Review of a nanobody against the paired helices of a DinB-like domain

The surface this binder covers is formed by two stretches of helix and the loops beside them, one of them near the C-terminal end of the chain. Leucine, isoleucine and tyrosine give it greasy patches, and acidic side chains and lysines lie close around them. The target is a DinB-like domain-containing protein from Spirochaetota, and the binder is a single-domain antibody (nanobody). Everything below, structures and outcomes alike, is computed by a model; nothing has been measured. Numbering simply runs along each chain as shown, not by an antibody scheme.

Target sequence: MSFYTIKNELELFYDTLYEYEDLILQIPKKIIDYRPDTDSWTIREHIAHTADKELSEYITFISSITIQSTVDNDNFLACRKYDLNNIYNILDQIRKTRSLLYKQIKWINQNEWDSIFIGKTTGLRKPLTVWLDNFSNHGHEHLDYIKRNIKIWYEKNFSA

Starting binder: QVQLQESGGGLVQAGGSLRLSCAASGSDILSRLVTWYRQAPGKQREWVATMITSFTNFYASSVEGRFTLSRDNAKNTVYLQMNSLKPEDTAVYYCNLYEDNQDYWGQGTQVTVSS

In the starting model, the second binding loop (CDR2) does much of the work. The binder's Phe58 lies against the target's Leu23, Lys147 and Ile150, Ile52 touches Gln26, Thr53 touches Asp22, and Thr56 touches Leu23. From CDR1, Leu33 meets the target's Ile27; from CDR3, Tyr98 meets Pro28. Framework residues add a salt bridge from Glu64 to the target's Lys151 and contacts from Trp47 to Lys151, Tyr154 and Glu155. This design is the first incumbent.

The first candidate carries one edit, Ser54Arg, in CDR2. It is predicted to be tolerated, with no real change, so the incumbent stays. Ser54 has no steady contact with the target, and neither does the arginine that replaces it. Elsewhere, the binder's Thr56 loses its touch on Leu23. A long, charged side chain with no partner would be expected to add little.

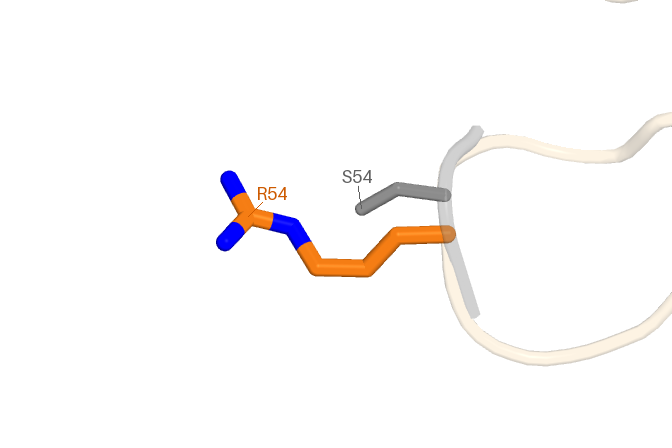
Ser54Arg on the binder, old side chain gray and new one orange, with no target residue (blue) close enough to be drawn. In every panel, a dashed line is a polar contact in that particular model; the description keeps to bonds found in a majority of the models.

Next come two edits together, Thr53Ser in CDR2 and Tyr98Ser in CDR3. The pair is predicted to be severely damaging, and the incumbent is kept. Before the edits, Thr53 touches the target's Asp22 and Tyr98 lies on Pro28. Afterward the model finds no placement it trusts, so the new contacts cannot be read. Losing the broad aromatic ring of Tyr98 is a plausible cause, but the two edits are not separated.

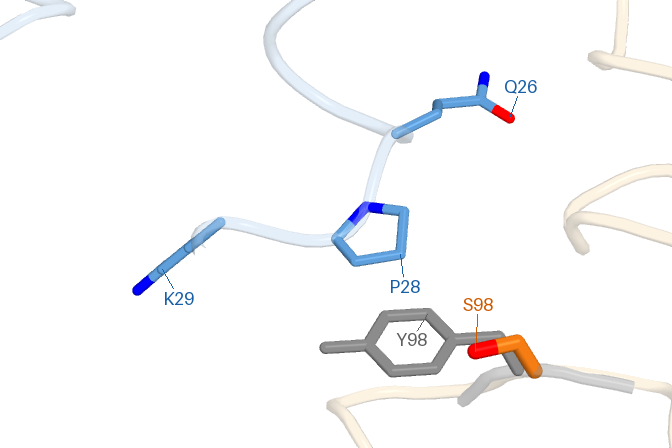
Tyr98Ser on the binder, near the target's Gln26, Pro28 and Lys29.

Another candidate combines Thr35Val, at the end of CDR1, with Phe58Trp in CDR2. It is computed to be highly unfavorable, and the incumbent does not change. Thr35 makes only a glancing contact with the target's Tyr154, whereas Phe58 sits against Leu23, Lys147 and Ile150. With both edits the binder again has no reliable placement. Tryptophan is larger than phenylalanine and may be too bulky here, though the pairing leaves that open.

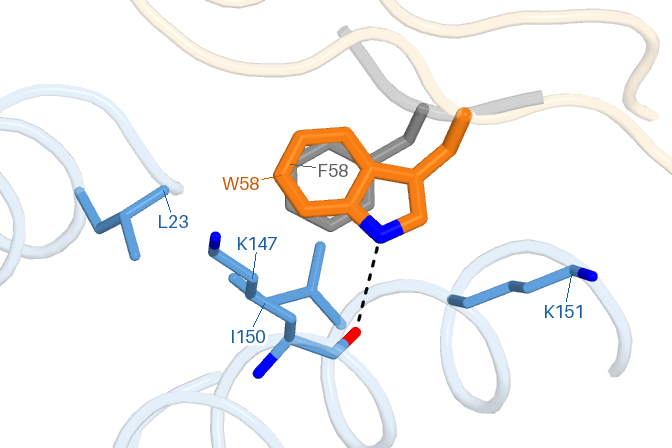
Phe58Trp on the binder, near the target's Leu23, Lys147, Ile150 and Lys151.

A single edit follows, Thr53Gly, which strips position 53 of its side chain. It is predicted to be advantageous and becomes the new incumbent. The threonine's contact with the target's Asp22 shrinks to a light touch on Asp22 and Gln26. In exchange, the backbone of neighboring Ser54 now hydrogen-bonds to Asp22, and the binder's Tyr37 reaches Phe158. The smaller residue perhaps lets the loop settle closer to the helix.

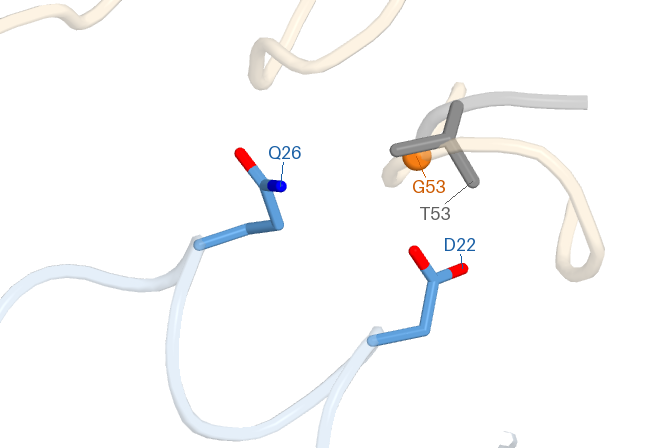
Thr53Gly on the binder, beside the target's Asp22 and Gln26.

On that background, Ser31Thr changes a CDR1 residue at the edge of the interface. It is computed to be neutral, and the incumbent stands. Residue 31 hydrogen-bonds to the target's Gln26 through its backbone, and that bond is the same with either side chain. Since the side chain is not what makes the contact, adding one methyl group would be expected to matter little.

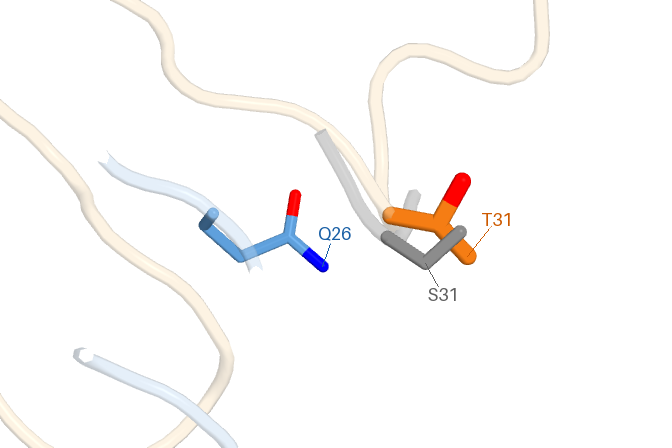
Ser31Thr on the binder, beside the target's Gln26.

Two greasy positions change in the next candidate: Leu33Ser in CDR1 and Ile52Trp in CDR2. Together they are computed to be unfavorable, so the incumbent remains. Leu33 had rested on the target's Ile27; the serine makes no steady contact. Ile52 had touched Leu23, Gln26, Ile27 and Ile150. Trp52 gives up Gln26 but adds Pro28 and Tyr154, and its side chain hydrogen-bonds to the backbone of Leu23. The tryptophan's added contacts do not rescue the pair. Small, polar serine is a poor match for a greasy neighbor, which may explain part of the loss.

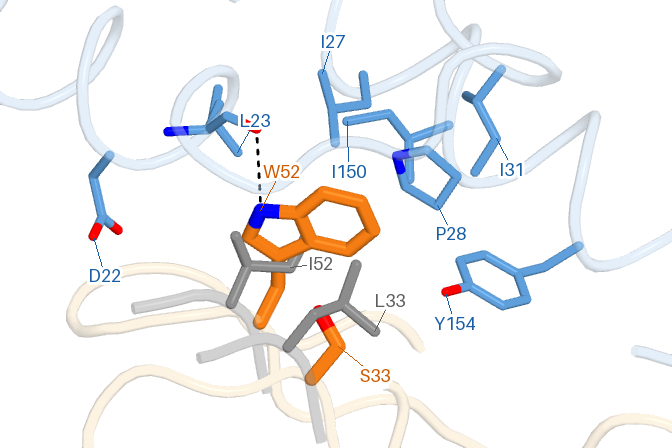
Ile52Trp and Leu33Ser on the binder, near the target's Leu23, Ile27, Pro28, Ile150 and Tyr154.

Ser31Thr returns, this time joined by Leu33Phe. The combination is predicted to be severely damaging, and the incumbent is retained. The model no longer places the binder with confidence, so neither the backbone bond from residue 31 to the target's Gln26 nor the contact from residue 33 to Ile27 can be followed. Ser31Thr alone is neutral on this same background, so the damage comes with Leu33Phe, either by itself or in combination. The larger ring may not fit where leucine does.

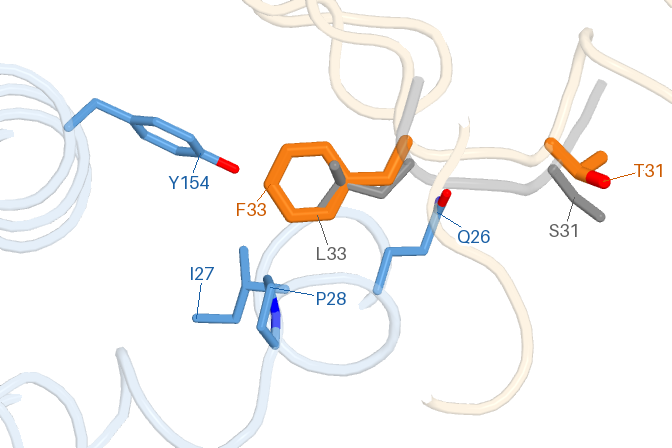
Leu33Phe and Ser31Thr on the binder, near the target's Gln26, Ile27, Pro28 and Tyr154.

The following candidate edits CDR2 twice, with Gly53Ser and Phe58Ile. It is predicted to be damaging, and the incumbent holds. Ser53 gains a hydrogen bond to the target's Asp22 and rests against it, where glycine had only brushed past. Ile58, however, keeps Ile150 alone and loses Leu23 and Lys147, while the binder's Phe55 comes away from Asp22. The smaller side chain at 58 covers less of the surface, a likely though not isolated reason for the decline.

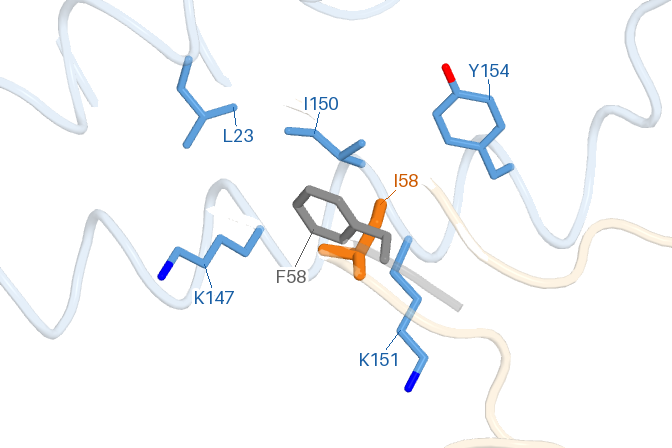
Phe58Ile on the binder, near the target's Leu23, Lys147, Ile150, Lys151 and Tyr154.

The same two positions change again, now as Gly53Asn with Phe58Trp. This pair is computed to be highly unfavorable, leaving the incumbent in place. Glycine's light contact with the target's Asp22 and Gln26 and phenylalanine's contacts with Leu23, Lys147 and Ile150 give way to a model without a dependable placement. Both new side chains are bulkier than the old, so crowding is a reasonable suspicion, but which edit is at fault cannot be told.

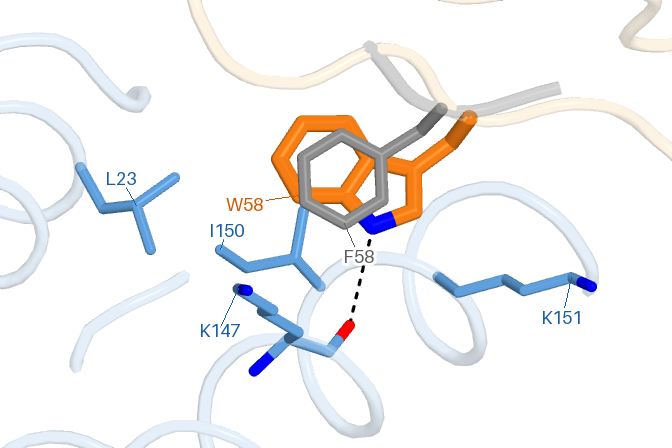
Phe58Trp on the binder, in the glycine-53 background, near the target's Leu23, Lys147, Ile150 and Lys151.

Thr50Val and Ser54Arg, both in CDR2, make up the next candidate. They are predicted to be advantageous, and both carry forward in a new incumbent. Val50 keeps threonine's contact with the target's Tyr154. Residue 54 keeps its backbone hydrogen bond to Asp22, and the arginine side chain adds a salt bridge to the same residue. Some contacts disappear: Leu33 to Ile27, Phe55 to Tyr18, and Phe58 to Leu23. The pairing of opposite charges is an attractive explanation, but the share owed to Thr50Val is unknown.

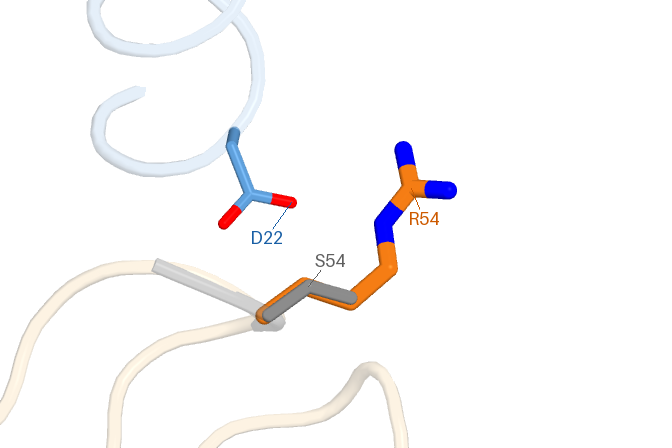
Ser54Arg on the binder, beside the target's Asp22.

With those edits in place, Thr56Ile puts a greasier side chain in CDR2. It is computed to be unfavorable, and the incumbent stays. Ile56 keeps the contact with the target's Leu23 and adds Glu19. Around it, Arg54 gains a salt bridge with Glu21 and Phe55 trades Asp22 for Tyr18, while Tyr37 loses Phe158 and Phe58 loses Lys151. A greasy side chain against charged Glu19 is a poor match, which may contribute.

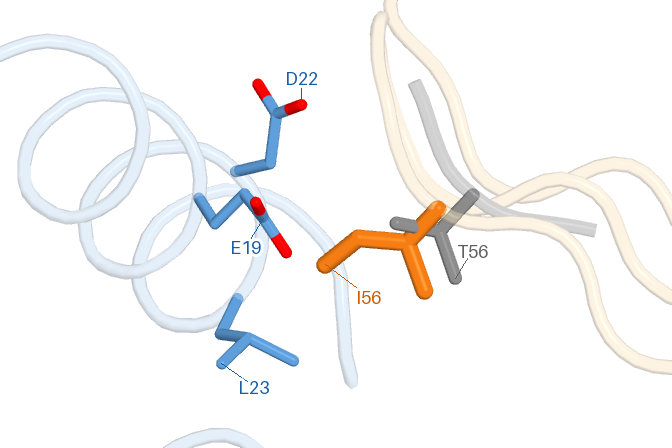
Thr56Ile on the binder, near the target's Glu19, Asp22 and Leu23.

Phe55Arg then swaps an aromatic ring in CDR2 for a positive charge. The edit is predicted to be damaging, and the incumbent is unchanged. Phe55 had touched the target's Asp22 and hydrogen-bonded to it through its backbone. Arg55 has neither contact and rests on Tyr18 instead, although the binder's Leu33 regains Ile27. A positive charge ought to suit this acidic neighborhood, yet no salt bridge forms to repay what is lost.

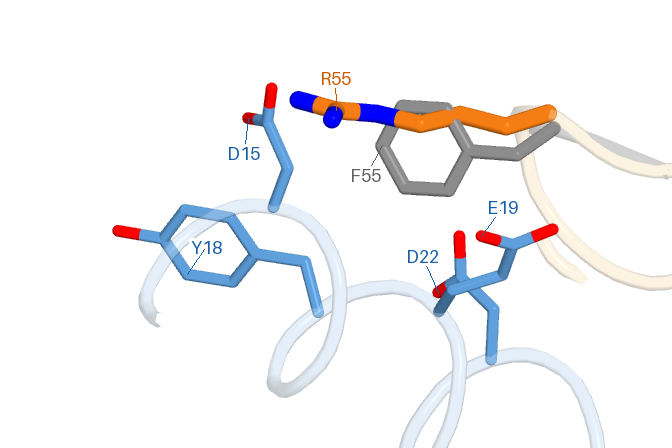
Phe55Arg on the binder, near the target's Asp15, Tyr18, Glu19 and Asp22.

Ser31Ala in CDR1 and Phe58Leu in CDR2 arrive together. The pair is computed to be favorable, and both edits enter the incumbent. Ala31 keeps the backbone hydrogen bond to the target's Gln26. Leu58 holds on to Lys147 and Ile150 but lets go of Lys151. Nearby, Phe55 gains Tyr18, Thr56 gains Lys147, and Ser61 hydrogen-bonds to Lys151. Leucine stays greasy while taking up less room than phenylalanine, which may help its neighbors, though the edits are not tested apart.

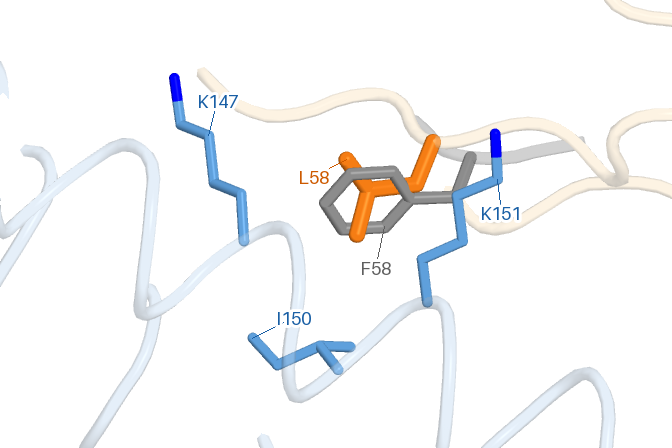
Phe58Leu on the binder, near the target's Lys147, Ile150 and Lys151.

On this newer background, Phe55Arg is tried again, alongside Arg32Lys in CDR1. The result is predicted to be tolerated, about level with the incumbent, which stays. Lys32 keeps arginine's positive charge and its faint contact with the target's Gln26. Arg55 touches Tyr18 and Glu19, as phenylalanine did, and its backbone hydrogen-bonds to Asp22. Keeping a hold on Asp22 may be why arginine fares better here than before, but the background and the partner edit differ too.

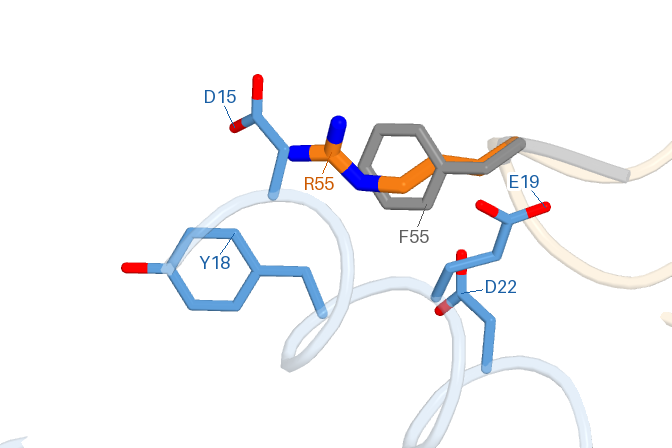
Phe55Arg on the binder, in the leucine-58 background, near the target's Asp15, Tyr18, Glu19 and Asp22.

Leu30Tyr alters a CDR1 residue that has no steady contact with the target. It is computed to be neutral, and the incumbent is kept. Tyr30 makes no steady contact either. Small shifts appear elsewhere, with the binder's Leu33 touching Gln26 and Arg54 touching Asp22. A side chain that stays off the target would be expected to change little.

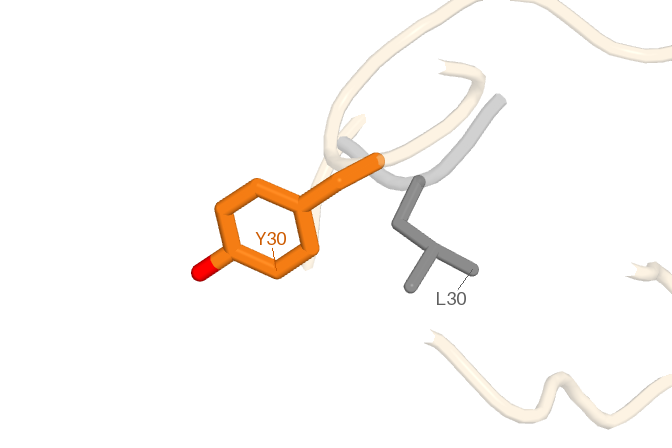
Leu30Tyr on the binder, with no target residue close enough to be drawn.

The best design overall is therefore the incumbent carrying Ser31Ala, Thr50Val, Thr53Gly, Ser54Arg and Phe58Leu.

Best design: QVQLQESGGGLVQAGGSLRLSCAASGSDILARLVTWYRQAPGKQREWVAVMIGRFTNLYASSVEGRFTLSRDNAKNTVYLQMNSLKPEDTAVYYCNLYEDNQDYWGQGTQVTVSS

It is computed to be far more favorable than the starting binder, with a confident interface. Its Arg54 still hydrogen-bonds to the target's Asp22 through its backbone, but the side chain's salt bridge is no longer among the main contacts, so that bridge should not be given too much weight.

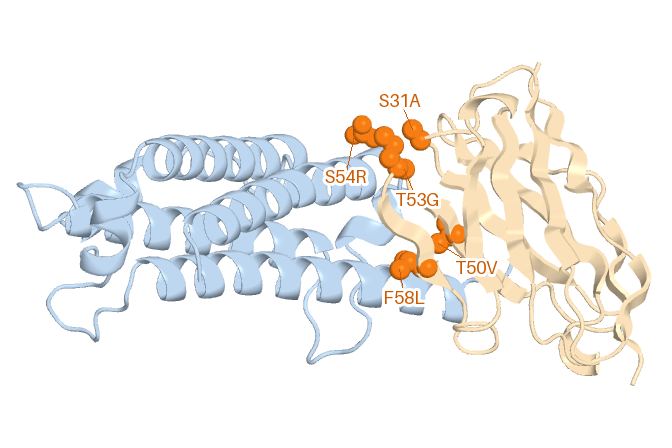
The whole complex, target pale blue and binder pale orange, with the side chains that differ from the starting design as orange spheres.

What this target wants, as far as the predictions go, is a snug CDR2 with greasy side chains of the right size. At 58 they favor leucine, which meets Lys147 and Ile150; isoleucine and tryptophan appear only in losing pairs. Ile52 reaches Leu23, Ile27 and Ile150 and is best left alone, as is Leu33, although their replacements were never tested singly. Glycine suits 53, where it beats threonine directly; serine and asparagine fare badly there, but always with a partner edit. Valine at 50, against Tyr154, and arginine at 54, near Asp22, are supported as a pair. Thr56 is preferred to isoleucine. Phe55 is the safer choice beside Tyr18, Glu19 and Asp22, with arginine tolerated in one background only. At 31 the backbone makes the bond to Gln26, so a small side chain is enough. Tyr98, on Pro28, and the framework's Trp47, Ser61 and Glu64, around Lys151 and Glu155, are worth keeping. The predictions advise against extra bulk at 33 and 58, and against counting on an added contact or hydrogen bond to make up for a poor fit nearby.